Shaping a nanobody against a Paenibacillus DUF1048 protein

The target, a DUF1048 domain-containing protein from Paenibacillus (possibly one domain of it): MTLRDIFEGKKKWRAHVARVKALPREYQTVYAEIQKYLFKAGPAEVTEGNDLLAGILDLFEEGAGMGKGVLEVTGRDVAAFCDDLIKESSL

The starting nanobody: QVQLVESGGGLVQAGGSLRLSCAASGRSIRFYAMGWFRQAQGKEREFVATIKRSGGSTYYTNSVKGRFTISRDDATNTVYLQMNSLKPEDTAIYYCAATFLGSNQILDEESQYNYWGQGTQVTVSS

The two are predicted to dock like this:
């Protein structure tokens, strides 16, 4: 691992945080809950966890861009939304 | 941005079977509910079947229930429509569609779907 790799990881994290902050507030709240939930329930592989969060962020940007409420996108049971996605990710 | 490409259409005798495929690219379909719609010549596009995300429940229009089966393979990013006991009235262009909307809605309306394929022709002869 080089210094360039460390700075690129930090740059990617800052870009990710900026995308989350650009979401409507209700989306930010639910995204934070999802991050907490996925850390507790399914952090077996860092790469797989990051891909899942990146996909959820893409989904939230699509929903917000079309004027949908966050629970219209996830469904009313956010934990069930997460559990379904974790099952599809794991072997 | 998800892109959808249908395949598997063709000419088939009444009573026969066809399997349609919908190959997705750009994003994993695990994040989307997927649906099939169809449009017969001179008619409005109508709902056929939907499958909610992550092994979600399926819903069918009444005229195809028991004959058609929607399924998804998220590992290969593909959705299928198995069509059995085909009838001449099943003749149409079949469209694959995707939506990011969640589980509290019956996803049987065209306006609920954000991404669409180009369609594949199914012709059922008597």
């Amino acid at each position: 691992m080089t210094l360039r790799d460390i700075f690129e990881g930090k740059k990617k994290w800052r870009a990710h945080v900026a995308r989350v902050k650009a979401l409507p507030r209700e989306y930010q709240t639910v995204y934070a809950e999802i991050q907490k939930y996925l850390f507790k329930a399914g952090p077996a592989e860092v790469t797989e966890g990051n891909d899942l969060l990146a996909g959820i962020l893409d989904l939230f940007e699509e929903g917000a861009g079309m004027g949908k409420g966050v629970l219209e996108v996830t469904g009313r049971d956010v934990a069930a939304f997460c559990d379904d996605l974790i099952k599809e990710s794991s072997l | 941005q998800v892109q959808l490409v249908e395949s598997g259409g063709g000419l088939v005798q009444a009573g026969g079977s066809l399997r349609l495929s919908c190959a997705a690219s750009g994003r994993s379909i695990r994040f989307y509910a997927m649906g099939w719609f169809r449009q017969a010549q001179g008619k409005e596009r109508e709902f056929v079947a939907t499958i909610k995300r992550s092994g979600g429940s399926t819903y069918y229009t009444n005229s195809v229930k028991g004959r058609f089966t929607i399924s998804r393979d998220d590992a290969t990013n593909t959705v299928y429509l198995q069509m059995n006991s085909l009838k001449p009235e099943d003749t149409a262009i079949y469209y694959c569609a995707a939506t990011f909307l969640g589980s509290n809605q019956i996803l049987d309306e065209e306006s609920q779907y954000n991404y669409w394929g180009q369609g594949t022709q199914v012709t059922v002869s008597s």

The site is mostly helical. Target L52, I56, L59, M66, V73, F81 and L85 offer nonpolar surface among the acidic D58, E62, E72 and D84, beside loop residues K68, G75 and R76. Numbering runs sequentially along each chain, without an antibody scheme. All structures and binding outcomes here come from computation, and none is measured. Mutations are always in the nanobody, and each mutant is compared with the current lead, initially the starting design.

In CDR3, Y115 hydrogen-bonds to target E62. Does Y115→W hurt binding?

Prediction: Yes, binding suffers. Tryptophan trades that bond for packing on target E62 and M66. Meanwhile, binder G102 loses its backbone bond to target V73 and binder N104 leaves target R76, suggesting that the larger ring unsettles this version of the loop.

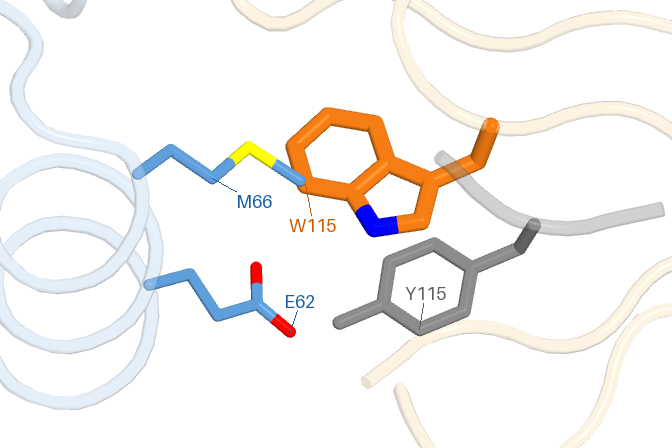
Y115→W beside target E62 and M66, with the old side chain gray, the new one orange and target residues blue. The close-ups each come from a single predicted structure, whose polar contacts are dashed; the text goes by what most predictions agree on, which may be fewer bonds.

S54 in CDR2 rests on target D84, and N114 in CDR3 grazes target M66. Would S54→D with N114→D be preferred over the current lead?

Prediction: No, the lead binds better. Binder D114 gains a salt bridge to target K68, but binder D54 puts a negative charge near target D84. That repulsion may outweigh the gain.

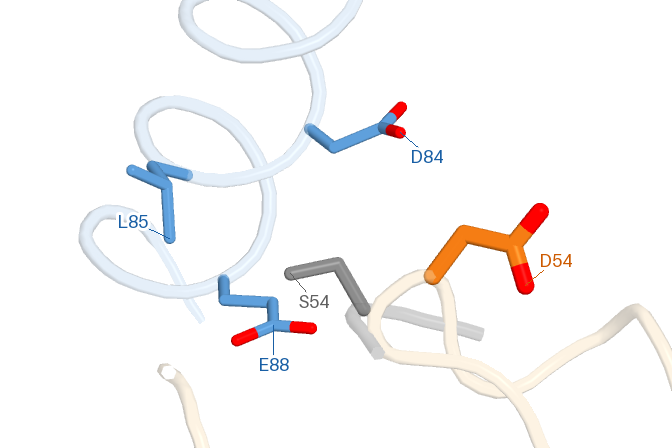
S54→D near target D84, L85 and E88.

S103 in CDR3 brushes target G75, while binder Y115 bonds to target E62. If we swap in S103→P and Y115→W together, does the hold change?

Prediction: Yes, it holds on better. The proline packs against target G75 and the tryptophan against E62. Since Y115→W alone does worse, proline makes the difference, perhaps by stiffening the loop. Both mutations enter the current lead.

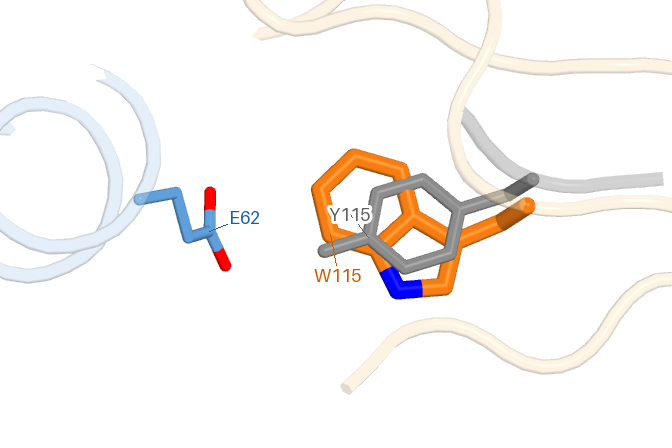
Y115→W beside target E62.

G102 in CDR3 forms backbone hydrogen bonds with target E72 and V73, and binder N114 lightly touches target M66. What is the verdict on G102→S with N114→W?

Prediction: Strongly unfavourable; binding drops sharply. The mutant cannot be placed on the target reliably, leaving no contacts to interpret. Either mutation could be responsible.

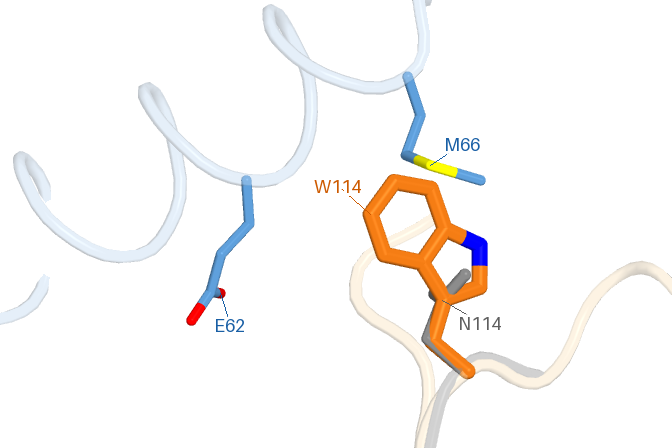
N114→W, overlaid on the earlier design's pose, near target E62 and M66.

Binder S54 now hydrogen-bonds to target E88 and the backbone of target D84. Does S54→G cost any binding?

Prediction: No, it actually helps. Glycine only skims those residues, while binder F31 gains packing on target I56. The contacts do not readily explain the improvement, though a smaller, more flexible residue may let CDR2 settle. G54 joins the current lead.

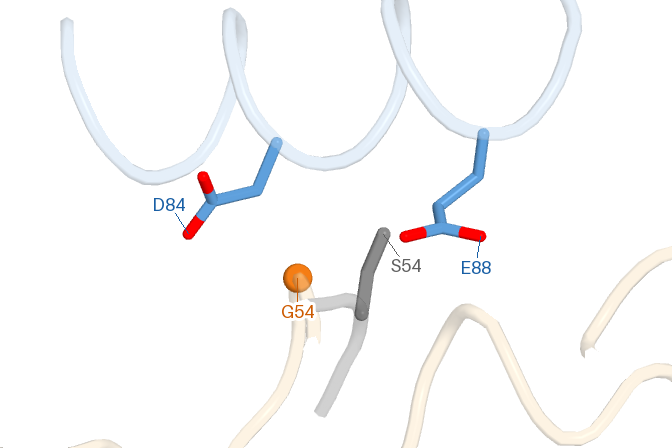
S54→G near target D84 and E88.

R27 in CDR1 lies against target D58 and forms a salt bridge with E62; L101 in CDR3 packs on target K68 and E72. Would R27→V with L101→V be the better choice?

Prediction: No, the lead binds far better. Binder V27 makes no lasting contact, V101 hardly reaches the target, and binder Y32 loses its hold on target E62. Both valines seem too short, and a favourable charge is gone too.

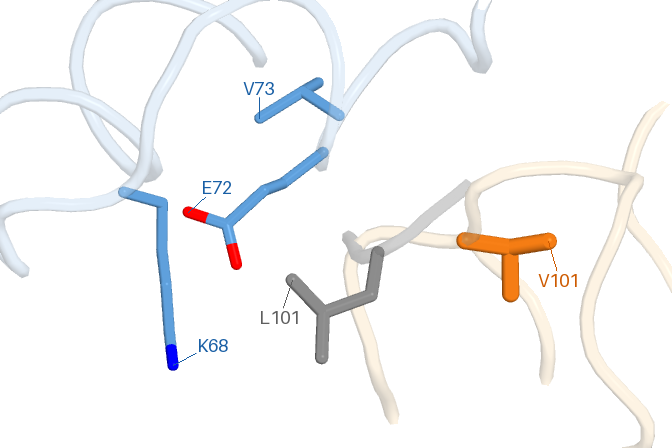
L101→V near target K68, E72 and V73.

R53 in CDR2 hydrogen-bonds to the backbone of target V73 and lies against F81. Does R53→S hold the target any differently?

Prediction: Yes, its hold weakens. Serine loses both interactions and only brushes target D84 and E88. Arginine probably suits this spot because its long stem covers the aromatic ring while its tip donates a hydrogen bond.

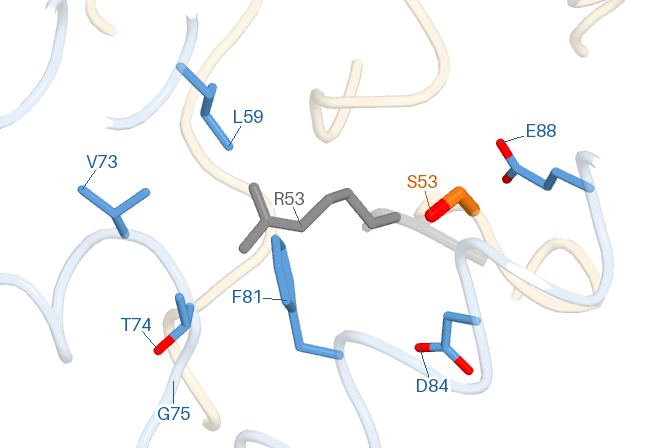
R53→S with target V73, F81, D84 and E88.

G55 in CDR2 has no consistent contact, while F100 in CDR3 covers target E62, G63, M66 and K68. What verdict do G55→R and F100→V earn together?

Prediction: Favourable; binding goes up. Binder R55 forms a salt bridge with target D84. Binder V100 gives up target K68 but reaches L59, and binder W115 settles onto target M66. Added charge or a snugger fit could account for the gain, and both mutations are carried forward.

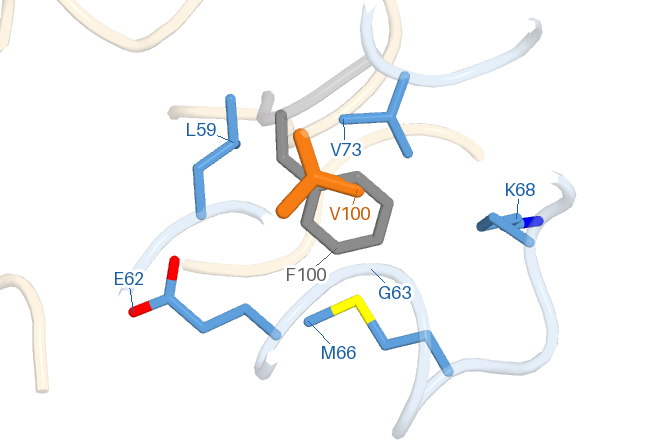
F100→V among target L59, E62, G63, M66 and K68.

Binder R53 engages target V73 and F81, and binder V100 sits on target L59, E62, G63 and M66. Does R53→D with V100→P harm binding?

Prediction: Yes, severely. No dependable bound arrangement emerges. Aspartate reverses a charge facing an acidic surface, and proline may distort CDR3, but their effects cannot be separated.

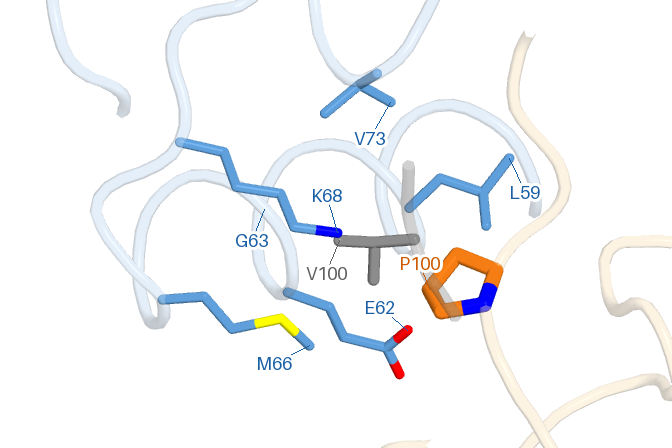
V100→P near target L59, E62, G63 and M66.

R30 in CDR1 bonds to the backbone of target L85, and binder R55 pairs with target D84. Is R30→I with R55→H preferable to the current lead?

Prediction: No; neither binds clearly better. Isoleucine packs on target L85, E88 and S89, while histidine scarcely touches D84. New packing may offset the lost polar contacts, or those contacts may matter little. The lead stays.

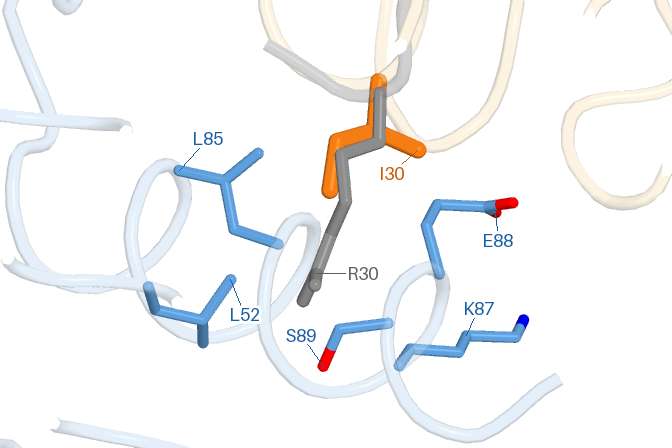
R30→I beside target L85, E88 and S89.

Binder R55 keeps its salt bridge to target D84. If we swap in R55→K alone, does the grip change?

Prediction: Not really; it is about the same. Lysine loses the bridge and sits near the like-charged target K87, which suggests that the bridge contributes little. The lead retains arginine.

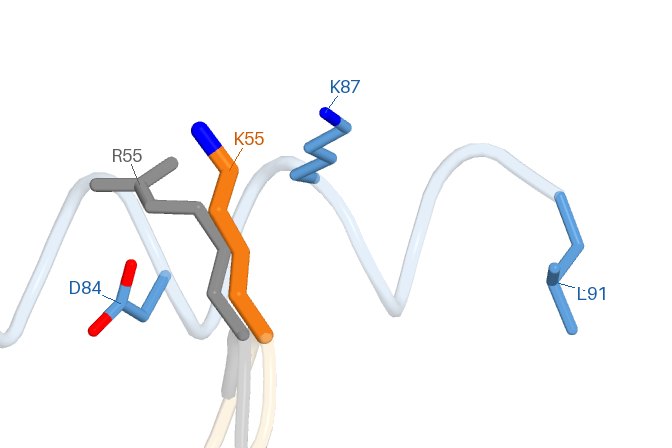
R55→K near target D84 and K87.

Binder G102 pairs its backbone with target E72 and V73. What is the verdict on G102→K?

Prediction: Unfavourable; binding goes down. Lysine packs on target E72 and G75 and keeps the bond to E72, but loses the one to V73. Its binder neighbours V100, L101 and P103 each shed a contact, so a side chain here probably pushes the loop away.

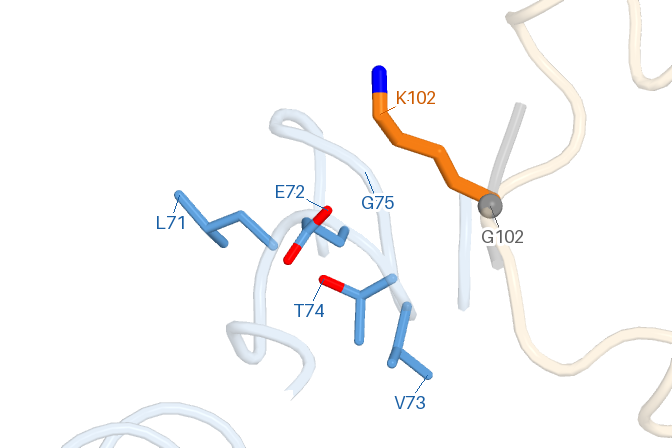
G102→K beside target E72, V73 and G75.

Binder R27 forms salt bridges with target D58 and E62, and binder P103 rests on target G75. Does R27→E with P103→Q hurt binding?

Prediction: Yes, binding suffers. Glutamate faces target D58 with a like charge, and glutamine only grazes target G75 and D84. Repulsion and a looser loop are both plausible causes.

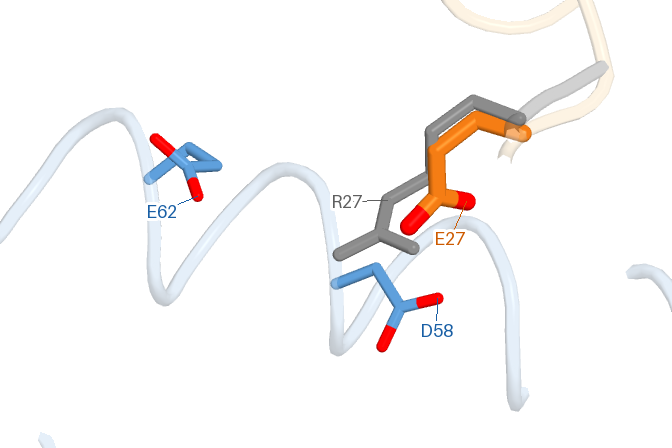
R27→E near target D58 and E62.

Y32 in CDR1 packs on target L59 and E62 and hydrogen-bonds to E62; binder R53 holds target V73 and F81. Would Y32→Q with R53→E be preferred?

Prediction: No, the lead binds much better. Glutamine keeps the hydrogen bond but loses the ring's packing. Glutamate still touches target F81 but cannot donate a bond to the V73 backbone. Each residue seems to do only half of its predecessor's job.

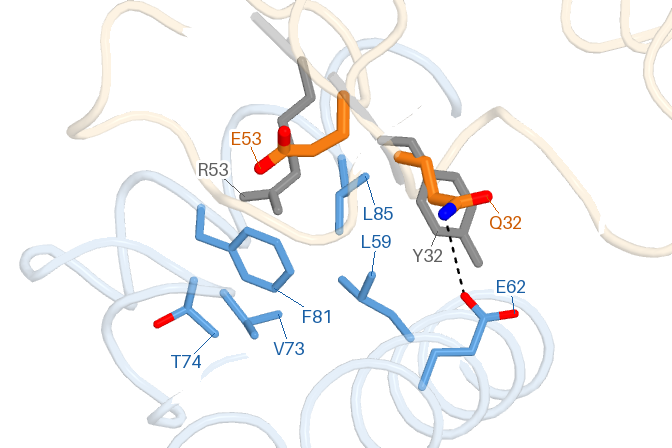
Y32→Q and R53→E with target L59, E62, V73 and F81.

Binder Y32 lies on target L59 and E62, and binder G102 bonds to target E72 and V73. With Y32→R and G102→L swapped in, is the hold different?

Prediction: Yes, it is far weaker. Arginine gains a salt bridge to target E62 but loses the packing. Leucine touches target T74, and both backbone bonds disappear. The new charge pair apparently cannot make up for these losses.

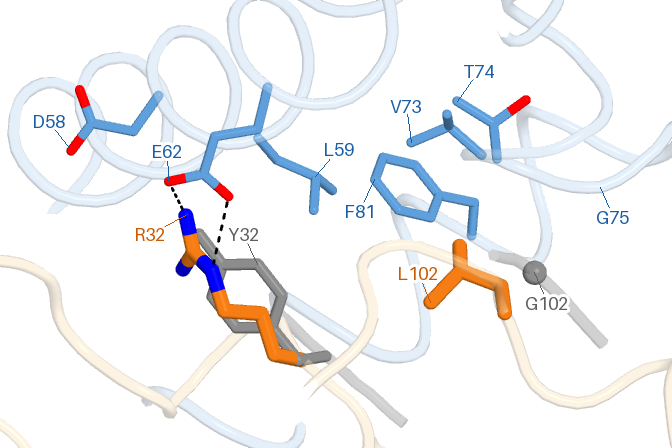
Y32→R and G102→L with target L59, E62, V73 and T74.

Binder Y32 donates a hydrogen bond to target E62, as binder R53 does to target V73, and both also pack against the target. How should Y32→F with R53→L be judged?

Prediction: Unfavourable; binding falls. Phenylalanine still covers target L59 and E62, and leucine contacts target F81 and L85, but both hydrogen bonds are gone. Packing alone seems insufficient for at least one of these positions.

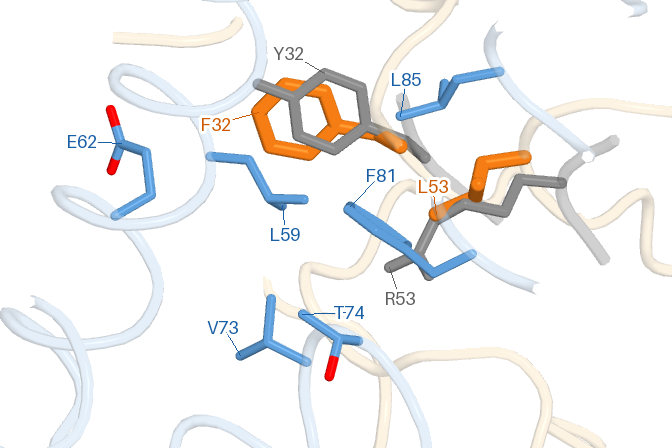
Y32→F and R53→L with target L59, E62, F81 and L85.

Binder V100 nestles against target L59, E62, G63 and M66, and binder P103 against target G75. Does V100→D with P103→H weaken binding?

Prediction: Yes, it does. Aspartate forms a salt bridge with target K68 but abandons valine's packing and sits near the like-charged E62. Histidine bonds to the backbone of target T74 and D77. These gains probably fail to repay placing an acid on a partly nonpolar patch.

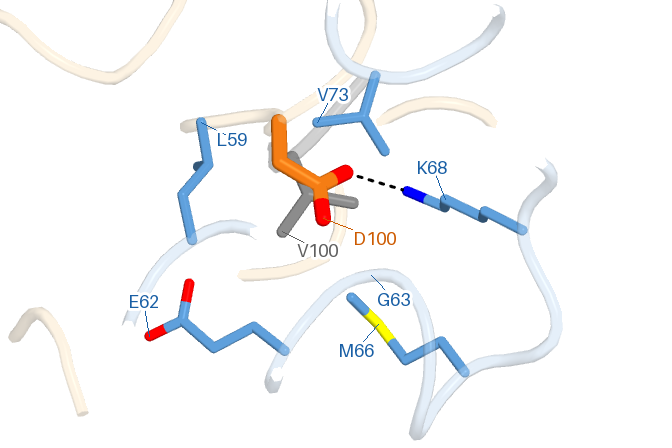
V100→D near target L59, E62, M66 and K68.

The best design overall carries S54→G, G55→R, F100→V, S103→P and Y115→W. Its modelled interface is confident, and it is predicted to bind far better than the starting nanobody.

Its sequence: QVQLVESGGGLVQAGGSLRLSCAASGRSIRFYAMGWFRQAQGKEREFVATIKRGRGSTYYTNSVKGRFTISRDDATNTVYLQMNSLKPEDTAIYYCAATVLGPNQILDEESQYNWWGQGTQVTVSS

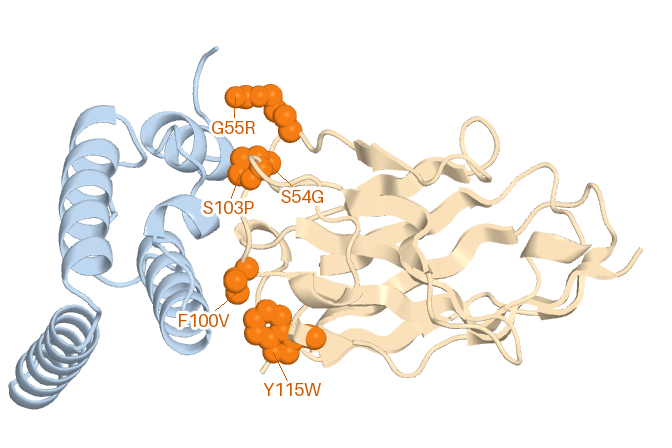
The final complex, with the target pale blue, the binder pale orange and side chains that differ from the start as orange spheres.

For this target, the predictions favour a closely seated CDR3: a nonpolar residue such as V100 on target L59 and M66, L101 reaching target K68 and E72, and G102 pairing its backbone with target E72 and V73. Binder W115 is favoured only in the company of P103.

In the other loops they favour R53, which both covers target F81 and bonds to the V73 backbone, with glycine next door at 54. Binder R27 meets target D58 and E62, F31 covers target L52, I56 and L85, and Y32 supplies both a ring and a hydrogen bond at target E62, although these three are never changed alone. Binder positions 30 and 55 appear more tolerant.

The predictions argue against adding a side chain at binder 102 or replacing R53. Every mutant with an acid at binder 27, 53, 54 or 100 also fares worse, though each carries a second mutation. A new salt bridge is no guarantee of better predicted binding, especially when packing or backbone hydrogen bonds are lost along the way.